# Design review: a minibinder against a cupin domain-containing protein

This site on a cupin domain-containing protein from Alphaproteobacteria is made mostly of loops, where nonpolar side chains lie among charged groups and exposed backbone. A binder has to cover the nonpolar surfaces while giving hydrogen-bond partners to the polar groups it shields from water.

Target sequence: MTMADEGGGSSTTVLLKATSSWNDLKYTSYPAGQPELTTVRMTIPANSKLNWHKHLMPNTAYIVSGELTIEERDTGRKATYHAGQSLAESVDNVHRGATGKEPVVVIVTYAGVQGQPLSVPVHD

Starting binder, 65 residues: QMTRKQLIEILAMEFFAAGYDPKDIKKLKRDGRKFLKDNGRPDIANDKKKLEKFVKEAIEEYKKQ

The two are predicted to dock like this:
């Protein structure tokens, strides 16, 4: 039997499997409490800078369209993601997203806890 | 070029993610001011009346969430 004899019309591609965030911070545990999953679809216009913030829970993002740049505040480290890619966002670490000349559509899923905010803005 | 409506919608989403009490005007104004400066609208951020109106519109948008 050759590889060309494979059946079916389904396939699986792993987009993300991570124990650390994109900026190499290890996840420790899921937060305690009543789990509450939240998935949002965000449309971010071109030439946008979101506010600095952090998350209290693991979360992932999938880029539907456009190009999203994530910046870590304390180091200035950046990573850029394109349509079809997923990223693991950091927990308890200040970052922000930004867009260039194209708008971005992104789906974010937070593995959160009932009553906890999805983000914590950072004020100086 | 982001429109005023687009800016309001982004800020409302950030308010939603933060879980802010819509009545905590001081926090909302502080975040709104920073957002506007970072996104090319210091003219709104630096004018008390324009900032307050903008933030109130974002709060109304957030309440629809």
């Amino acid at each position: 039997m050759t590889m060309a004899d494979e059946g079916g019309g389904s396939s699986t591609t792993v987009l993300l499997k991570a124990t650390s965030s994109w900026n190499d911070l290890k996840y420790t545990s899921y937060p305690a409490g009543q789990p509450e999953l939240t998935t949002v679809r965000m449309t971010i216009p071109a030439n946008s800078k979101l506010n600095w913030h952090k998350h209290l829970m693991p979360n992932t993002a999938y880029i539907v369209s456009g190009e999203l740049t994530i910046e870590e505040r304390d180091t200035g480290r950046k990573a850029t993601y394109h349509a079809g890619q997923s990223l693991a966002e950091s927990v308890d670490n200040v970052h922000r997203g930004a867009t260039g000349k194209e708008p971005v559509v992104v789906i974010v899923t937070y593995a959160g806890v009932q009553g906890q905010p999805l983000s914590v803005p950072v004020h100086d | 070029q982001m429109t005023r409506k687009q800016l309001i919608e982004i800020l409302a989403m950030e308010f939603f993610a933060a879980g802010y009490d819509p009545k905590d005007i001081k926090k909302l104004k502080r975040d709104g001011r920073k957002f506007l400066k970072d996104n090319g609208r210091p003219d709104i951020a630096n004018d008390k009346k324009k900032l307050e109106k903008f933030v109130k519109e974002a709060i109304e948008e957030y309440k629809k969430q």

Every structure here is computed, and every verdict on binding comes from a prediction about the interface, not a measurement. Each round mutates the best design so far, called the template, and only an improvement replaces it.

## The N-terminus and the two contact helices

Round 1 changes the binder's glutamine 1 to methionine, and the predicted complex is about as tight as before. Either side chain only grazes target Asn47, so the template keeps glutamine.

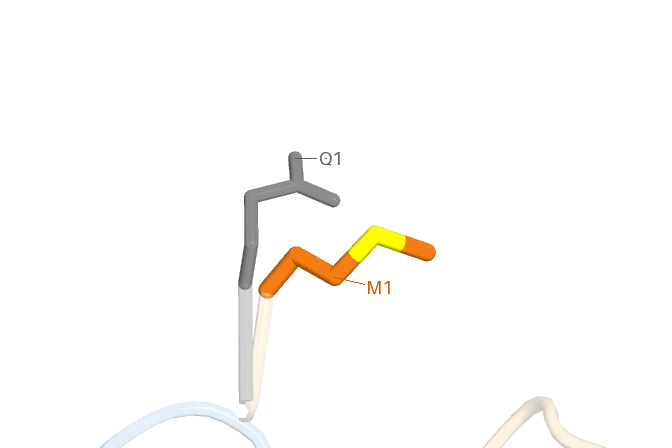
Glutamine 1 to methionine, with the old side chain gray and the new orange; target residues, blue in other close-ups, are too distant to appear. The close-ups each come from a single predicted structure, whose polar contacts are dashed; the text follows the consensus of the predictions, so the two can differ.

In round 2, arginine 30 to glutamate seems, in the prediction, to favor complex formation greatly. Both residues lie against target His123 from helix 2, and binder Asp31 gains contact with target Pro121. One possible reason is relief of crowded positive charge, since binder Lys34 is a helical turn away. Glu30 joins the template.

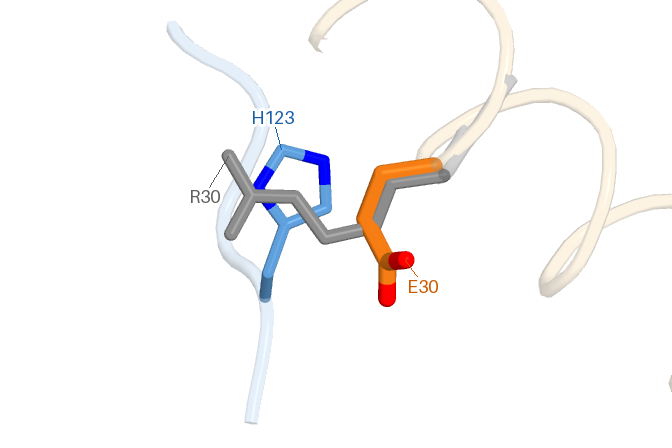
Arginine 30 to glutamate, beside target His123.

Round 3 sets phenylalanine 16 to tyrosine against the template, and predicted binding is indistinguishable. This helix 1 ring skims target Val40 and Leu118, and tyrosine adds only a glancing contact with Thr38. Phenylalanine stays.

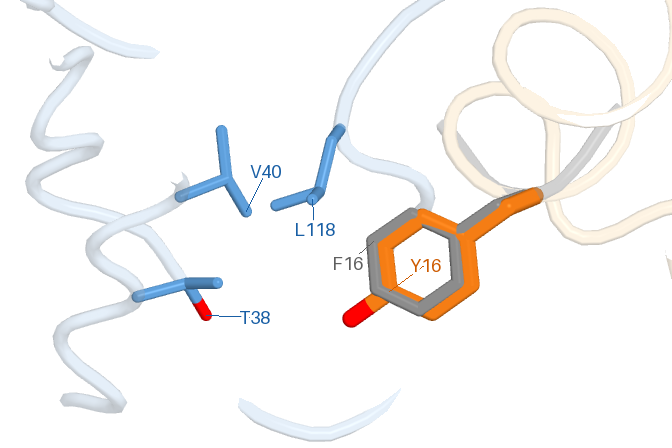
Phenylalanine 16 to tyrosine, with target Thr38, Val40 and Leu118.

Incorporating aspartate 38 to phenylalanine in round 4 is expected to reduce affinity. Helix 2 trades a salt bridge to target Arg96 for packing against target Asn51 and Trp52, while binder Met13 and Glu14 lose touch with target Leu50. The ring apparently cannot repay these losses.

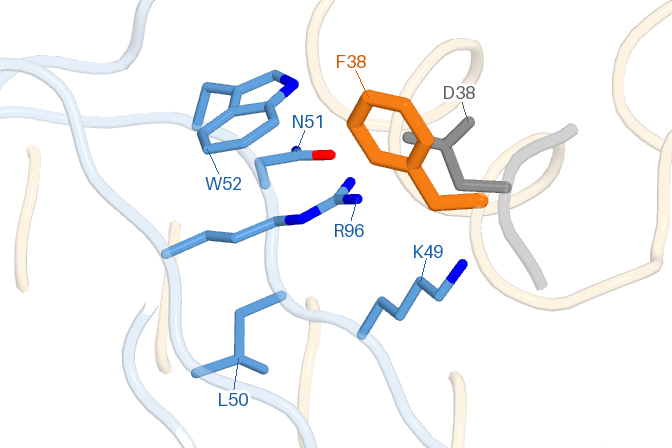
Aspartate 38 to phenylalanine, with target Asn51, Trp52 and Arg96.

Round 5 combines aspartate 31 to glutamate with phenylalanine 35 to isoleucine, and all told the variant is predicted to bind more weakly. Both original helix 2 residues make backbone hydrogen bonds with target Asn51. Glu31 still bonds to target Asn51 and His123, whereas Ile35 instead rests against target Leu50. This round cannot apportion the cost between them.

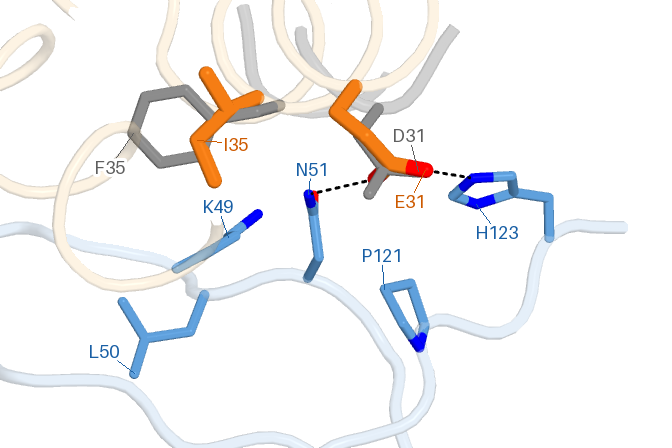
Aspartate 31 to glutamate and phenylalanine 35 to isoleucine, with target Leu50, Asn51, Pro121 and His123.

## Around the target's Pro45 and Pro121

In round 6, glutamine 6 to arginine makes the modelled binder stick less tightly. Either residue meets target Pro45 from helix 1, but binder Met13 loses contact with target Leu50. A charged group may suit this nonpolar spot less well than a neutral amide.

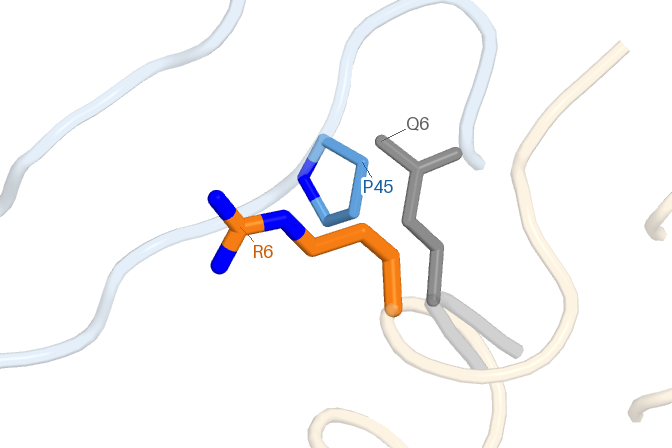
Glutamine 6 to arginine, beside target Pro45.

When methionine 2 to leucine is introduced in round 7, the predicted complex is tighter. This loop position lies against target Pro45 and Ser48 in both versions, so the contacts do not explain the gain; the less flexible leucine may simply fit better. Leu2 is carried forward.

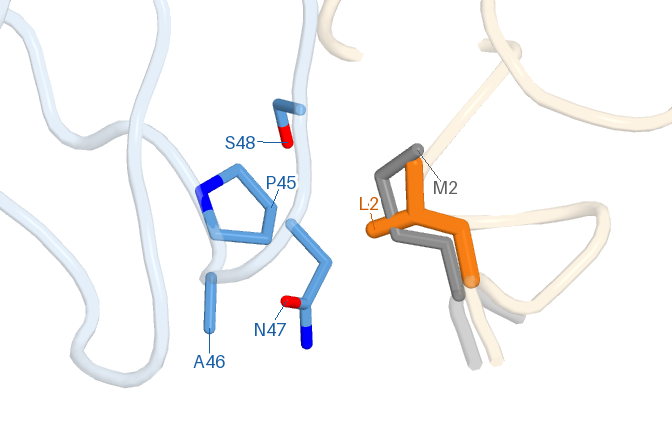
Methionine 2 to leucine, with target Pro45 through Ser48.

Relative to the template, tyrosine 20 to phenylalanine in round 8 is predicted to disfavor complex formation strongly. Tyrosine, in the loop between the helices, leans on target Pro121, while phenylalanine holds no lasting contact. The hydroxyl may help position the ring, although no hydrogen bond to the target is evident.

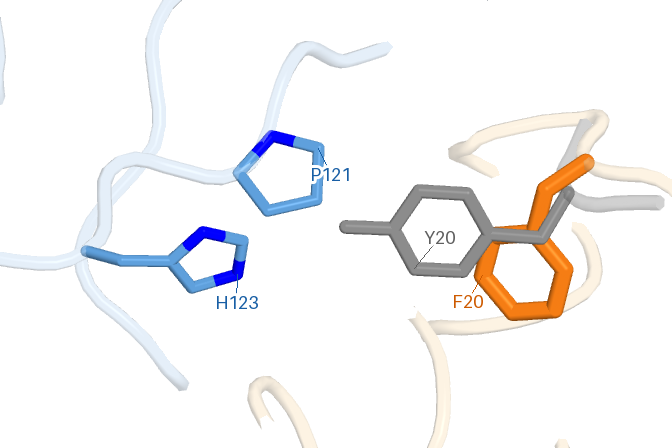
Tyrosine 20 to phenylalanine, with target Pro121 and His123.

Round 9 pairs glutamine 1 to isoleucine with phenylalanine 35 to tryptophan, and computed binding is far inferior to the template's. The original residues brush target Asn47 and make a backbone hydrogen bond with target Asn51, respectively. The variant cannot be placed reliably, so its contacts are unknown, and neither mutation can be singled out.

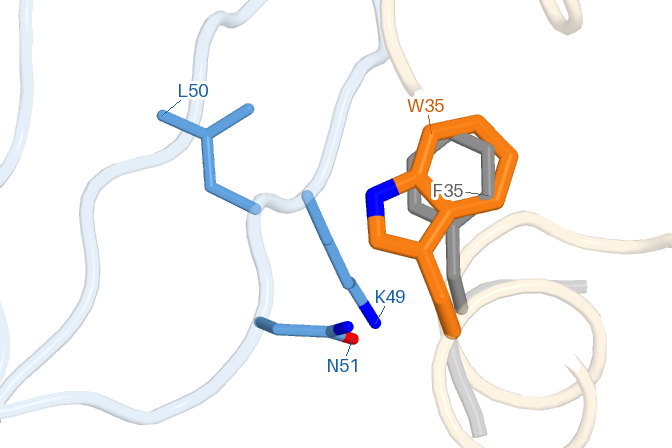
Phenylalanine 35 to tryptophan, with the variant laid onto the template's pose near target Lys49, Leu50 and Asn51.

Incorporating alanine 17 to tryptophan and tyrosine 20 to serine in round 10 is expected to reduce affinity sharply. On helix 1, Ala17 pairs its backbone with that of target Leu118 and Ser119. The variant adopts a different pose, where Trp17 lies against target Met42, Leu50, His53 and Ser119 and pairs with the backbone of target Asn51. Ser20 gives up the contact with target Pro121. The added bulk, the missing tyrosine or both could be responsible.

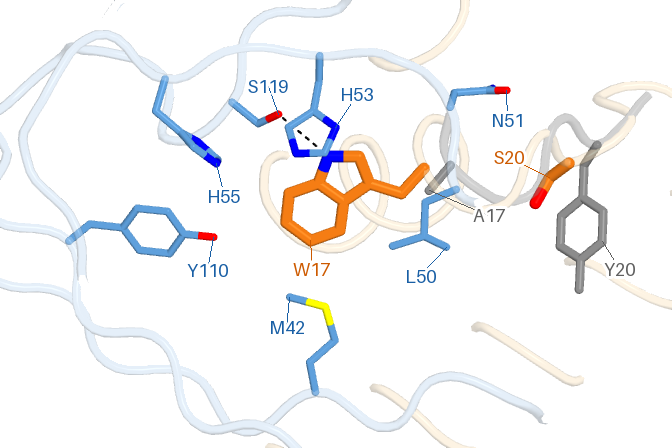
Alanine 17 to tryptophan and tyrosine 20 to serine, with the old binder laid onto the new pose near target Met42, Leu50, Asn51, His53 and Ser119.

Round 11 takes leucine 2 to phenylalanine, and the variant is predicted to bind far more weakly. Leucine sits against target Pro45 and Ser48, but phenylalanine yields no trustworthy placement. Since methionine also fits here, the rigid ring may be too bulky.

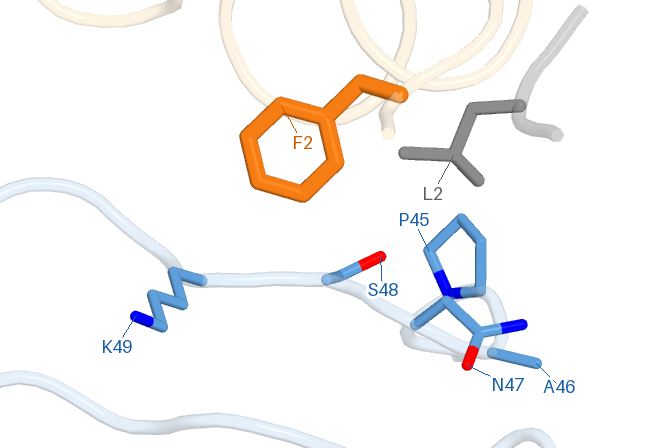
Leucine 2 to phenylalanine, with target Pro45 through Lys49.

## The target's His123 and the Asn47 to Trp52 stretch

Put simply, glutamate 30 to leucine in round 12 leaves the modelled binder sticking much as before. Leucine also rests on target His123, suggesting that round 2 owes more to removing arginine than to adding an acid. Glu30 stays.

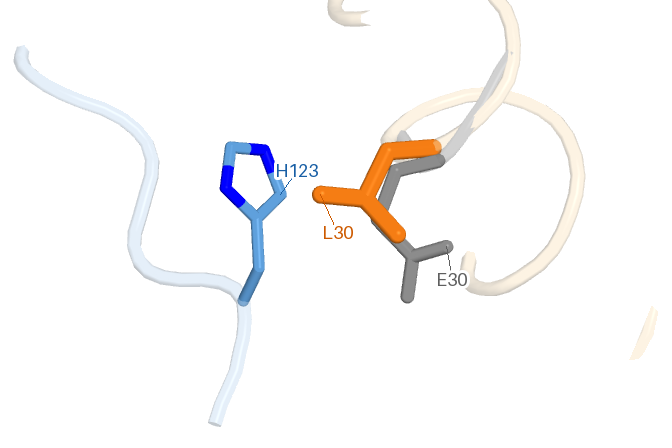
Glutamate 30 to leucine, beside target His123.

When glutamine 1 to tyrosine is introduced in round 13, the predicted complex is weaker. Both residues make only fleeting contact with target Asn47, which leaves the loss unexplained.

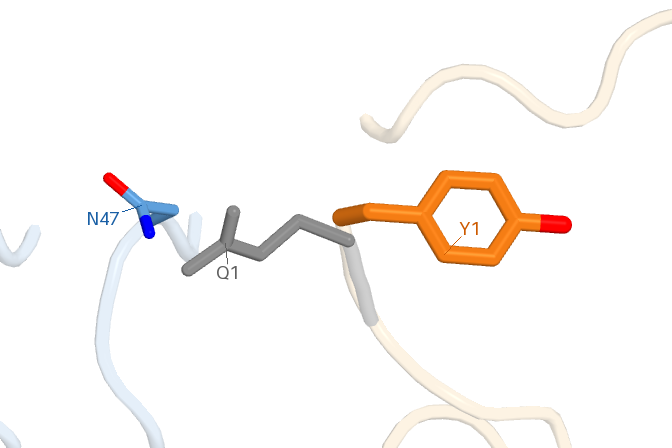
Glutamine 1 to tyrosine, near target Asn47.

In round 14, asparagine 39 to glutamine seems to disfavor the modelled complex. The longer helix 2 side chain keeps its hydrogen bond to the backbone of target Lys49 and adds one to Asn51, but no longer packs against Lys49. Binder Leu2 leaves target Pro45, and binder Glu14 exchanges target Leu50 and the Asn51 backbone for Pro121 and His123. One extra methylene appears to disturb the fit across the interface.

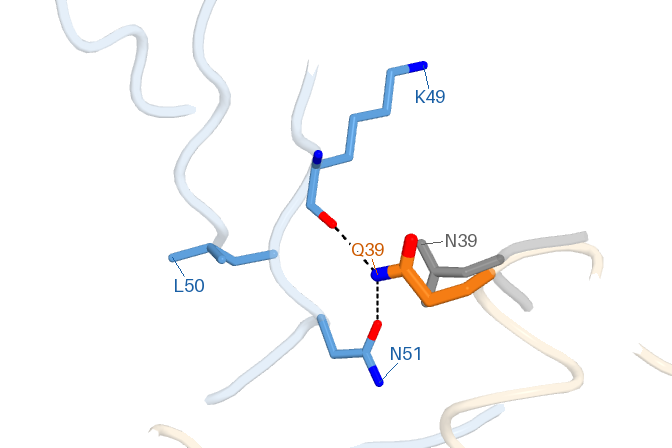
Asparagine 39 to glutamine, with the old binder laid onto the new pose near target Lys49, Leu50 and Asn51.

Round 15 tests aspartate 31 to glutamate alone, and predicted binding is far inferior. Contacts with target Pro121 and His123 persist, but the backbone hydrogen bond with target Asn51 disappears, and binder Glu30 loses His123. With charge unchanged, length is the likely problem. This agrees in direction with round 5, though the template differs.

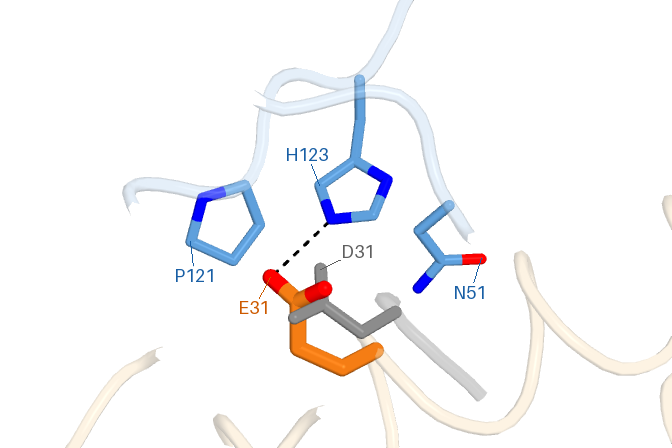
Aspartate 31 to glutamate, with target Asn51, Pro121 and His123.

Incorporating lysine 34 to glutamate in round 16 is expected to boost affinity. Lysine on helix 2 holds a positive charge near target Arg96, whereas glutamate settles against target Asn51 and His123 and hydrogen-bonds to the histidine. Both the lost repulsion and the new contacts probably help. Glu34 enters the template.

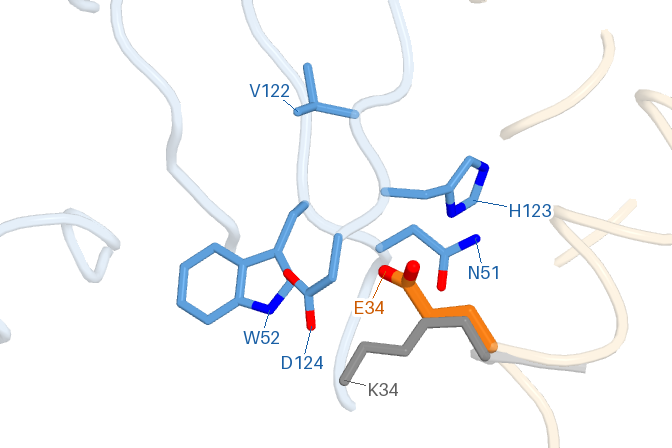
Lysine 34 to glutamate, with target Asn51, Trp52 and His123.

## From the target's Leu50 to its C-terminal loop

Round 17 combines glutamate 14 to glutamine with alanine 17 to leucine, and all told the variant is predicted to bind more strongly. On helix 1, Gln14 preserves the packing against target Leu50 and Asn51 and the bond to the Asn51 backbone. Leu17 keeps the backbone pairing with target Leu118 and Ser119 and adds packing against Tyr110 and Leu118. Elsewhere, binder Met13 reaches target Leu50 and binder Glu34 bonds to the backbone of target Trp52, while binder Phe35 loses its bond to target Asn51. Extra nonpolar burial is a plausible cause, but neither mutation is tested alone. Both are kept.

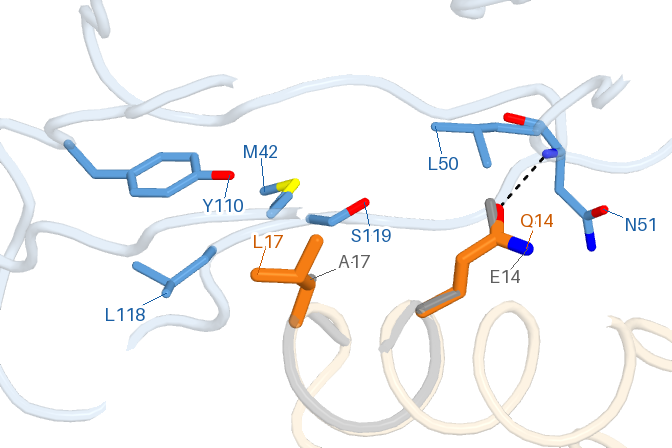
Glutamate 14 to glutamine and alanine 17 to leucine, with target Leu50, Asn51, Tyr110, Leu118 and Ser119.

In round 18, glutamate 30 to arginine leaves the modelled binder sticking about as tightly as before. Arginine keeps the packing against target His123 and adds a hydrogen bond to it, while binder Glu34 stops packing there. The contrast with round 2 suggests that arginine's cost depends on its surroundings, perhaps on the now absent Lys34. The template retains Glu30.

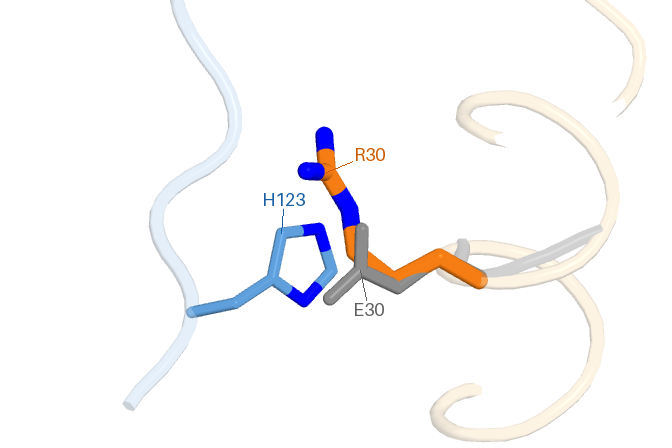
Glutamate 30 to arginine, beside target His123.

## The interface as a whole

The best design is the round 17 variant, predicted to bind far better than the start, with a confidently modelled interface. It carries methionine 2 to leucine, glutamate 14 to glutamine, alanine 17 to leucine, arginine 30 to glutamate and lysine 34 to glutamate.

Final sequence: QLTRKQLIEILAMQFFLAGYDPKDIKKLKEDGREFLKDNGRPDIANDKKKLEKFVKEAIEEYKKQ

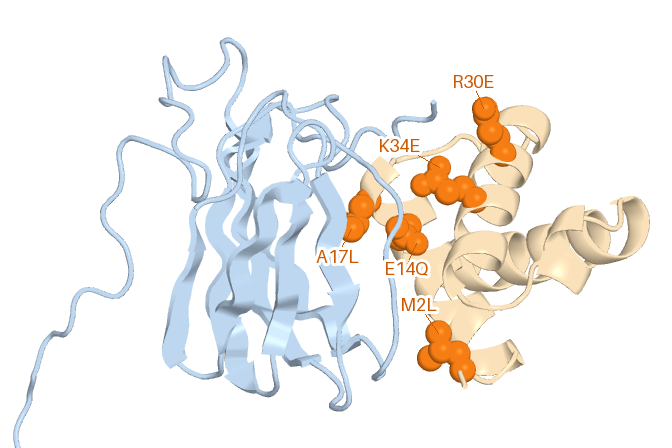
The final complex, with the target pale blue, the binder pale orange and side chains that differ from the start as orange spheres.

Along the binder's first helix and flanking loops, the predictions favor uncharged contacts. Leu2, Gln6 and Ile10 cover target Pro45, Met13 meets target Met42 and Leu50, and Ala18 and Tyr20 cover target Pro121. Gln14 and Leu17 are favored as a pair, placing an amide at target Asn51 and an aliphatic side chain at target Tyr110 and Leu118.

On helix 2, they favor acidic and polar side chains of particular lengths: Asp31 and Glu34 toward target Asn51 and His123, Asp38 toward target Arg96, and Asn39 toward the backbone of target Lys49. Binder position 16 accepts phenylalanine or tyrosine, and position 30 accepts several chemistries depending on context.

The predictions argue against an aromatic ring at binder positions 1, 2 or 38, arginine at 6, lysine at 34 (especially alongside arginine at 30), lengthening residue 31 or 39, and removing the hydroxyl of Tyr20.